A binder for this bacterial PIN domain-containing protein has to solve a mixed chemical problem. The site offers strands whose backbone needs hydrogen-bond partners, helices with exposed nonpolar side chains, and scattered carboxylates that are costly to bury. Because the structures and binding effects described here are model predictions, experiments might tell a different story.

The target sequence is: MIVTTDEVLTEFLAFCASDPRLRLEAVLAVQDILDSSGVRVVPQTHSSFLSGLELYRARPDKGYSLTDCISMHLMRTEGLTDVLTNDYHFRQEGFRPLFKS

The starting design, a 68-residue minibinder, is: QSEEELEAELAAAKAELEAEGISLDDVPKVVFLFANPFKVKPGASRSAIDKAARLFMKVVKYLIRRLQ

In silico complex, binder last:
């Protein structure tokens, strides 16, 4: 099972927004994600925002985005350790990035 | 699309991901998905953004199809 969040999908779509072909392919991919029983998309809540903001405040020396902080909080709360990324920020917080480099 | 064609597409996608240094052989039962998995910097070229986004979509597509 893949777990993700509204915030992650929002960032992905923002990343793709300025290229018309990429923009279209991205929304189709998000629709596939939303329709898949193998993917759990955790909805945005004000509570998750505030929890992410607390981690953001607590790490003034790190370059974590708020989306990173929300993701890290969710992963801790749910006991998730493995993440599909190469971002060393997740390793800094005790998670295991699965992509190299 | 036939099952043989689908499996050929998945094998090709897996091979392409491995050429980029991404191994999906040992993905655990539950895994978190992150949007910018390749750390594309703000202001990156359009081609770098395109490549990163397409790799992300290939990973997701592979895992959804493999897990079903």

The binder threads a strand, residues 30 to 34, between the target's M1–V3 and D82–L84 segments. The loop that follows passes target N86, D87 and F99, and the binder's second helix lies across target F12, F15, L22 and I33. Each variant is compared with the parent sequence, meaning the best design so far, and all edits are in the binder.

V30D+F32Y is favored by the calculation. On the strand, Y32 keeps the phenylalanine's packing against target V3, T4, T5, V8, S71, M75 and V83, reaches L80, and adds hydrogen bonds to T5 and S71. D30 trades packing on target L80 for a hydrogen bond to the M1 backbone. A hydroxyl plausibly suits a pocket containing threonine and serine, but either edit could supply the gain. Both enter the parent sequence.

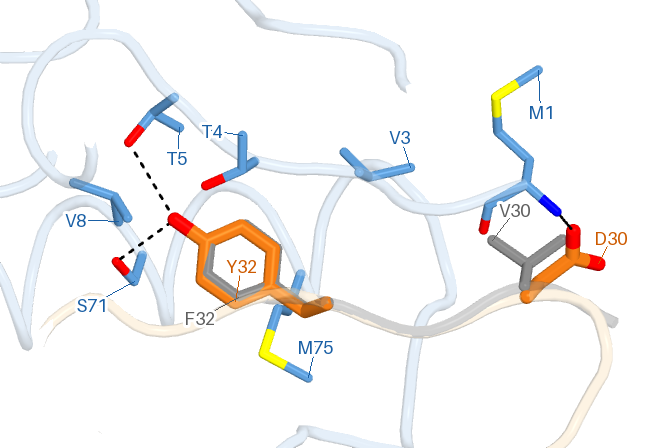
F32Y and V30D beside target M1, T5, S71 and M75, with old side chains in gray, new ones in orange and target residues in blue. Here and below, any dashes link polar atoms that lie close in one sampled model; the text goes by what most predictions agree on, which may be fewer bonds.

K29P is predicted to be neutral. Proline keeps this loop position's backbone hydrogen bond to target M1, suggesting that the lysine side chain adds little. Binder D30 loses its own bond to M1 at no evident cost. The parent sequence stands.

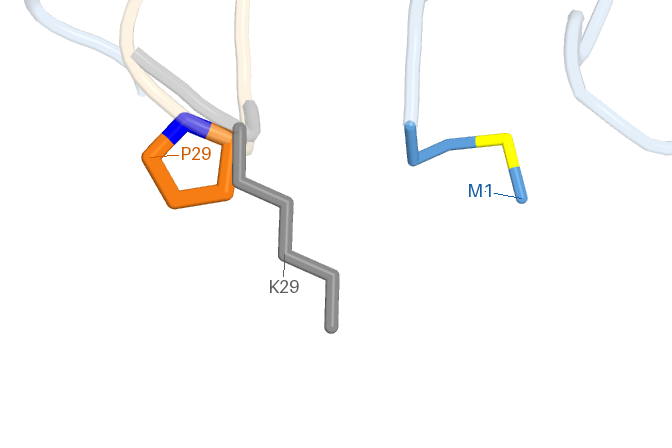
K29P beside target M1.

For S23D+F34L, the prediction is also neutral. At the strand's end, leucine retains packing on target T85 and F90 and exchanges D68 for V83. Loop residue 23, which only grazed target F99, now has no lasting contact. Neither edit is kept.

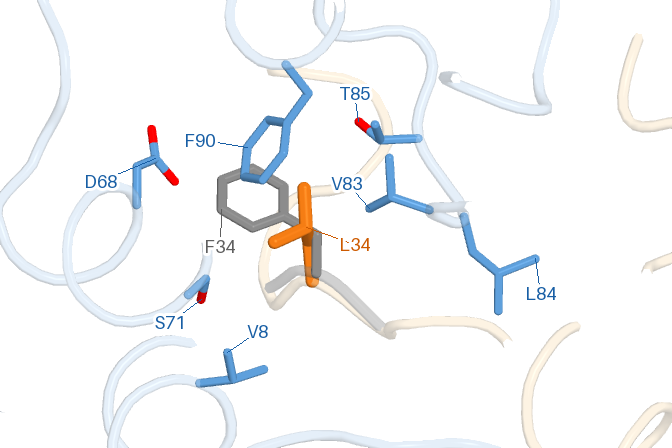
F34L among target D68, V83, T85 and F90.

R46K makes no appreciable difference to the calculation and is set aside. The arginine, in the second helix, forms a salt bridge with target D19, whereas lysine finds no steady partner. Water competes well for exposed charges, which may explain why the bridge is dispensable.

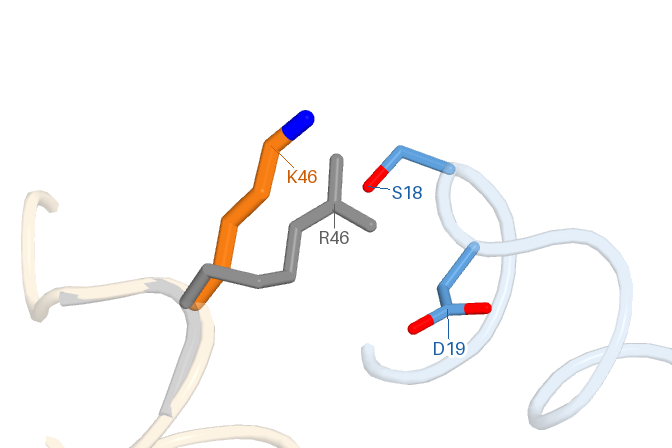
R46K near target S18 and D19.

I49V+D50A is predicted to be neutral. On the same helix, the shorter V49 still packs on target F15. A50 removes a negative charge from beside target D19 but scarcely reaches L22. Relieving that repulsion brings no net gain in this pairing, so the parent sequence is unchanged.

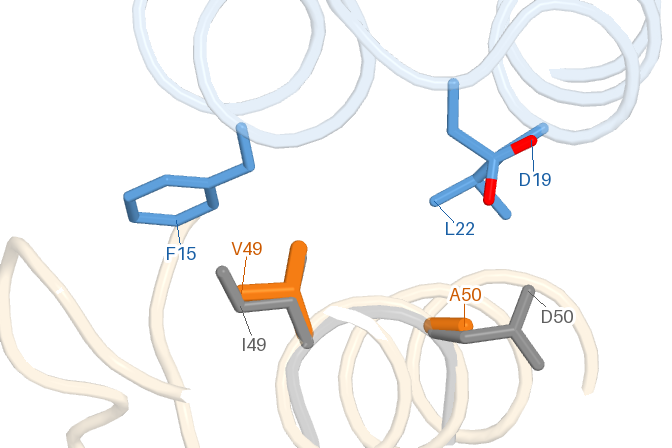
I49V and D50A near target F15, D19 and L22.

The calculation disfavors D30S+A53L. In the helix, A53 sits against target F15 and L22, and leucine extends that contact to F12 and C16. However, binder V40, I49 and A52 all lose their packing on F15, as though the larger side chain displaces its neighbors from the ring. S30 also gives up the hydrogen bond to target M1, so the cause is not isolated. The variant is dropped.

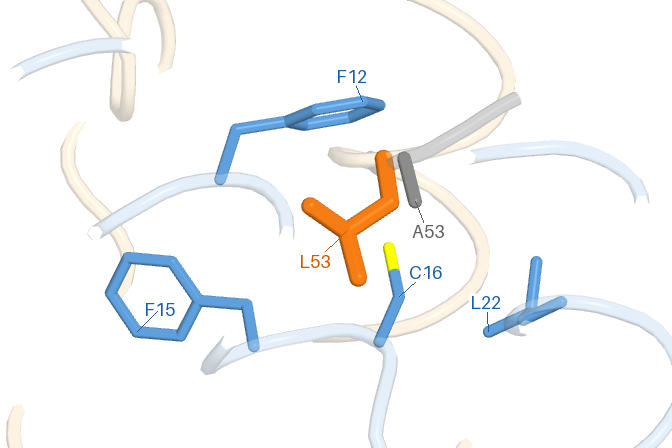
A53L against target F12, F15, C16 and L22.

S23D+F34A is predicted to be beneficial. Alanine keeps only target F90 among the phenylalanine's partners, leaving D68 and T85, while D23 just brushes target L98. Elsewhere, binder A35 gains target E11 and Q68 gains G38, and a few contacts lapse, including the bond from D30 to M1. Since S23D was neutral alongside F34L on the same parent sequence, the advantage points to alanine at 34. A small side chain may let the strand settle without crowding the target's D68 carboxylate. Both edits are carried forward.

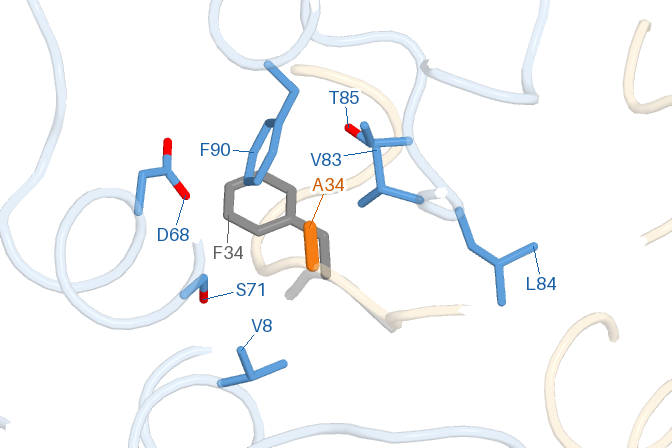
F34A among target D68, V83, T85 and F90.

Y32V+Q68L comes out neutral in the calculation. Valine loses the hydrogen bonds to target T5 and S71 and much of the ring's packing, but retains M75, L80, V83 and the backbone pairing with D82 and L84. At the binder's C-terminus, leucine stays on target G38 but cannot hydrogen-bond to S36. The contacts do not explain why these losses cost so little, though the intact pairing may help. Neither edit is adopted.

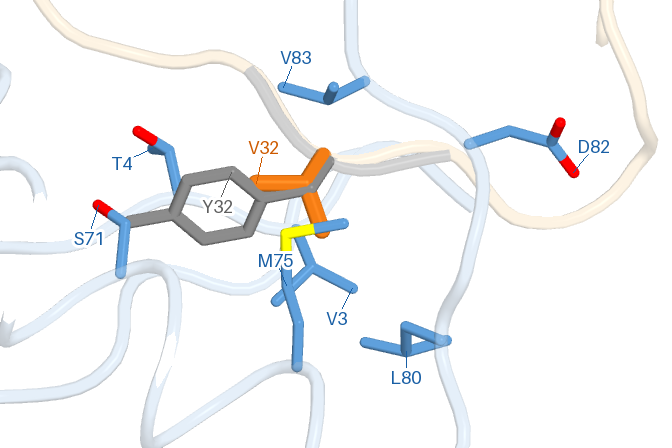
Y32V near target V3, S71, M75, L80 and V83.

D30Y+A53N is predicted to be deleterious. Y30 packs on target M1, which the aspartate hardly touched. N53 contacts target C16 and L22 but leaves F15, and binder V40, I49 and A52 again lose that ring. With both a nonpolar and a polar replacement giving this pattern, size at 53 is a reasonable suspect, although both variants also change position 30. The parent sequence is retained.

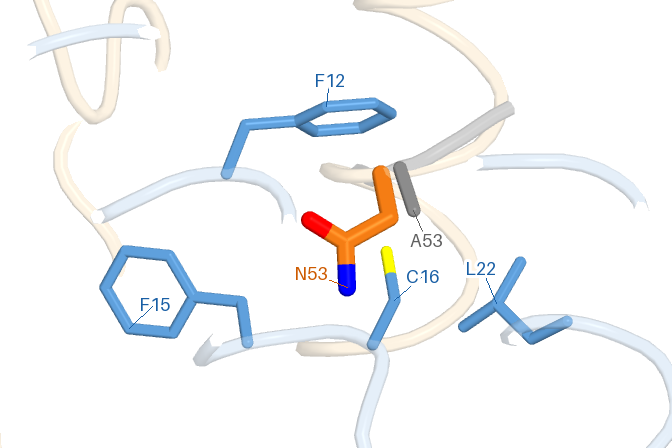
A53N beside target F12, F15, C16 and L22.

The predicted effect of Y32A+V40L is neutral. Even alanine at 32 preserves the backbone pairing with target D82 and L84 and some packing on M75 and V83. In the loop, L40 covers target F15 as valine did, and binder N36 joins it while A52 and A53 lose touch. The tyrosine thus appears replaceable in this setting, and some rearrangement around F15 is tolerated. The edits are not kept.

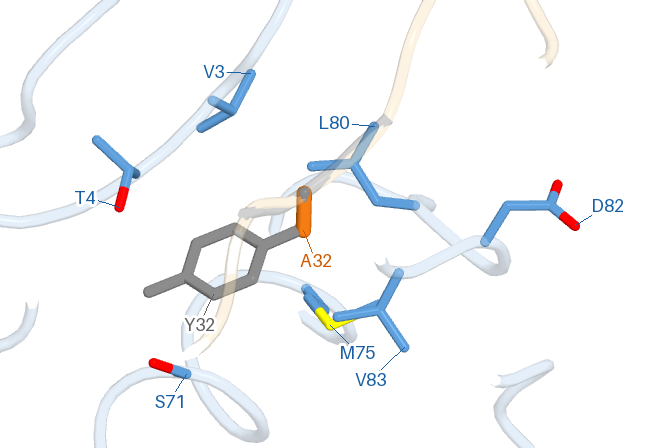
Y32A near target V3, S71, M75 and V83.

I64R is favored by the calculation. Near the end of the second helix, isoleucine packs on target S36 and V39, whereas arginine packs on G38 and V39. No salt bridge appears, so the contacts give only a partial explanation. Arginine's long aliphatic stem may cover this edge of the site while its charge stays in water. As a lone edit it earns the credit, and it joins the parent sequence.

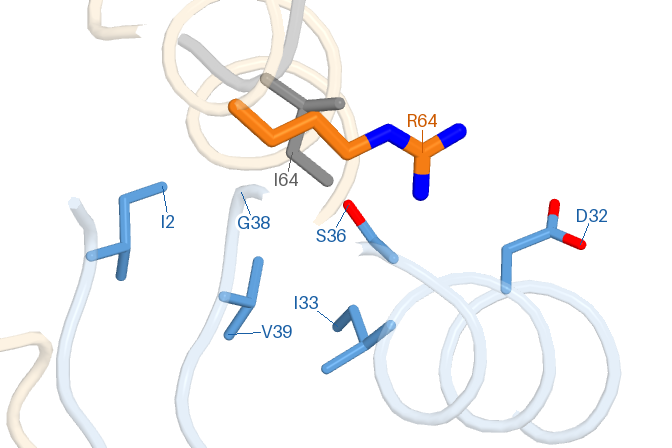
I64R near target I33, S36, G38 and V39.

L33F+P37S is predicted to be strongly deleterious. F33 keeps the strand's hydrogen bonds to target V3 and T4 and its contact with L84, but no longer packs on T4. S37 stays on target F99 while losing T85 and the backbone bond to N86. The surrounding loop rearranges: binder F38 leaves F99, K39 loses its packing on N86 and D87, and N36 finds target D68 and D87. Proline's rigidity may hold this loop in place, though the bulkier ring at 33 could also be responsible. The variant is rejected.

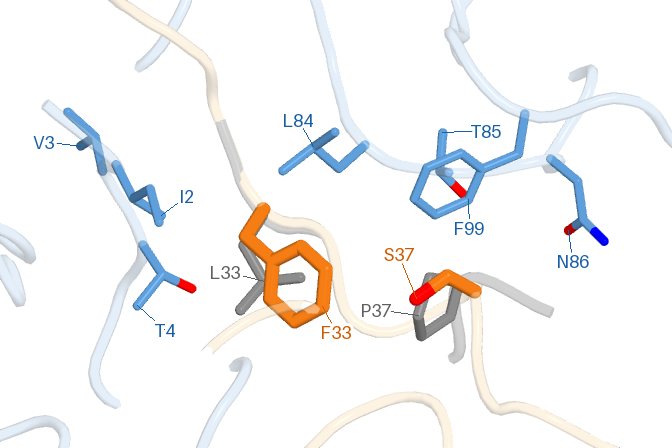
L33F and P37S near target V3, T4, L84, N86 and F99.

On the updated parent sequence, K29P is again predicted to be neutral. The backbone hydrogen bond to target M1 survives, consistent with a position that works through its main chain. Lysine stays.

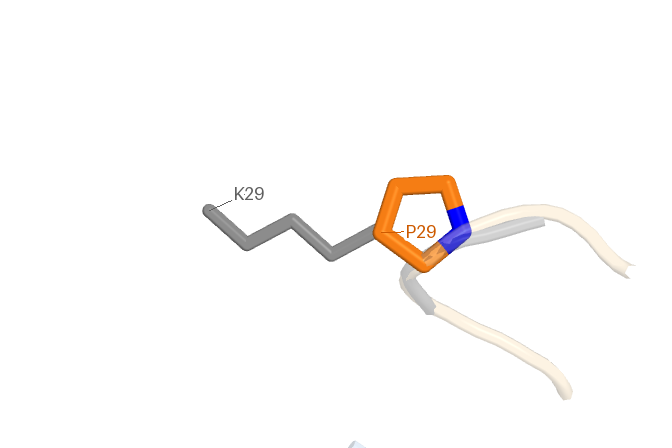
K29P, with no target residue close enough to be drawn.

The calculation is indifferent to V40I+D50E. Isoleucine maintains the loop's packing on target F15. E50 reaches a salt bridge with target R21 but remains near the like charge of D19, while binder R54 and M57 lose packing on target L22 and E25, respectively. Gains and losses may cancel, and the parent sequence stands.

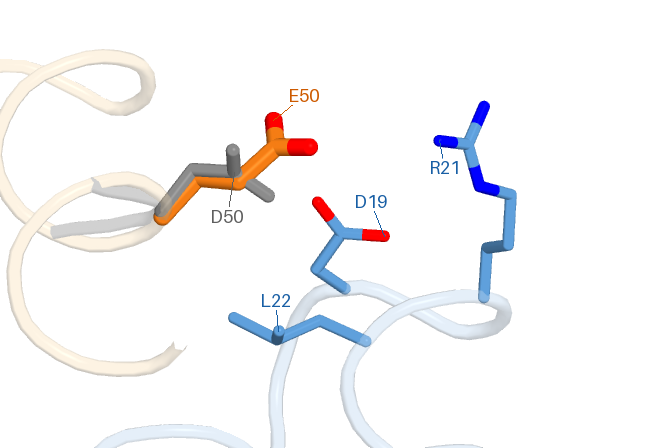
D50E near target D19, R21 and L22.

Y32F+F38Y is strongly disfavored by the calculation. F32 fills the same pocket and regains target V8, but lacks the hydrogen bonds to T5 and S71. Y38 packs on target F99 as phenylalanine did, and binder R64 shifts from target G38 to S36. It is tempting to blame the missing hydroxyl, yet the valine and alanine variants lacked it too and were neutral. A large ring might need polar partners here in a way that small residues do not, or the new hydroxyl at 38 might be poorly accommodated. The contacts cannot decide, and both edits are discarded.

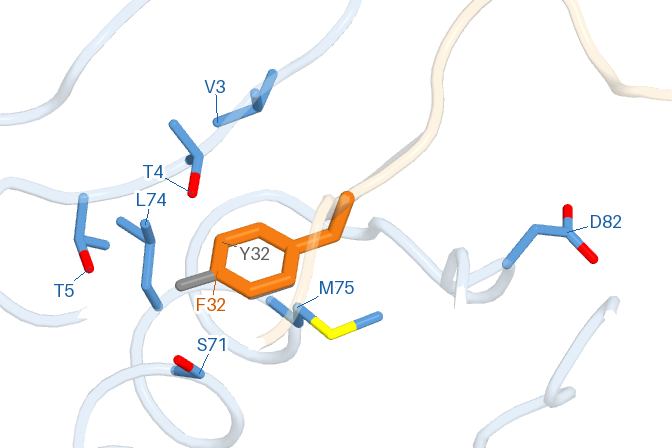
Y32F among target V3, T5, S71 and M75.

L33H+V40T is predicted to be highly deleterious. H33 abandons target V3 and T4, instead packing on S71 and M75 and pairing with the L84 backbone, much as Y32 does in the parent sequence. Binder K29 and V31 lose their bonds to target M1, suggesting that the strand has slipped out of register. T40 also lets go of target F15. Both edits put polar groups at nonpolar contacts, and either could drive the loss. Neither is kept.

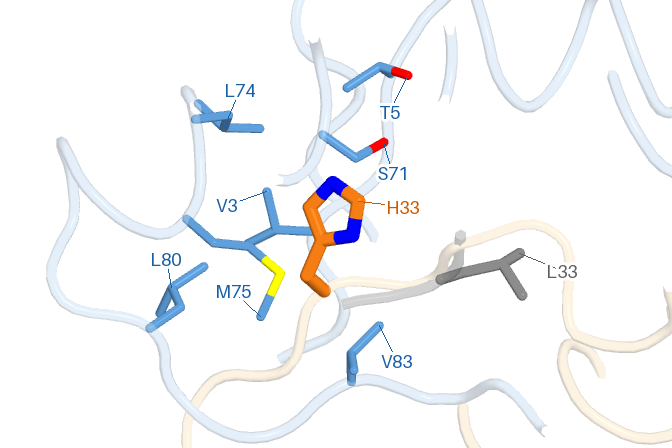
L33H, with the old binder laid onto the new pose, near target V3, T5, S71 and M75.

The best design carries S23D+V30D+F32Y+F34A+I64R. The calculation strongly favors it over the start, and its interface is modelled with confidence.

Its sequence is: QSEEELEAELAAAKAELEAEGIDLDDVPKDVYLAANPFKVKPGASRSAIDKAARLFMKVVKYLRRRLQ

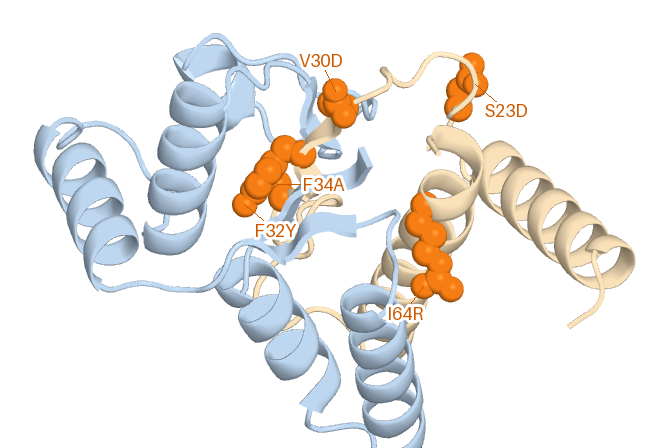
The final complex, with the target in pale blue, the binder in pale orange and side chains that differ from the start as orange spheres.

For this target, the predictions favor a binder strand held in register, with positions 29 to 33 hydrogen-bonded to the backbone of target M1, V3, D82 and L84. On that strand they favor valine's nonpolar packing at 31, leucine at 33, and alanine over leucine or phenylalanine at 34. Tyrosine at 32 complements target T5 and S71, although small nonpolar residues are tolerated. In the loop, the favored design keeps P37 and F38 against target F99, K39 beside D87, and an aliphatic residue at 40 on F15. Along the helix, it pairs a small A53 with nonpolar neighbors covering target F12, F15 and I33, and it gains from arginine at 64.

Adjusting charges around target D19 brings no predicted benefit. The changes to avoid, each seen only in a pair of edits, are larger residues at 53, aromatic rings at 33, loss of proline at 37, a polar residue at 40, and Y32F together with F38Y.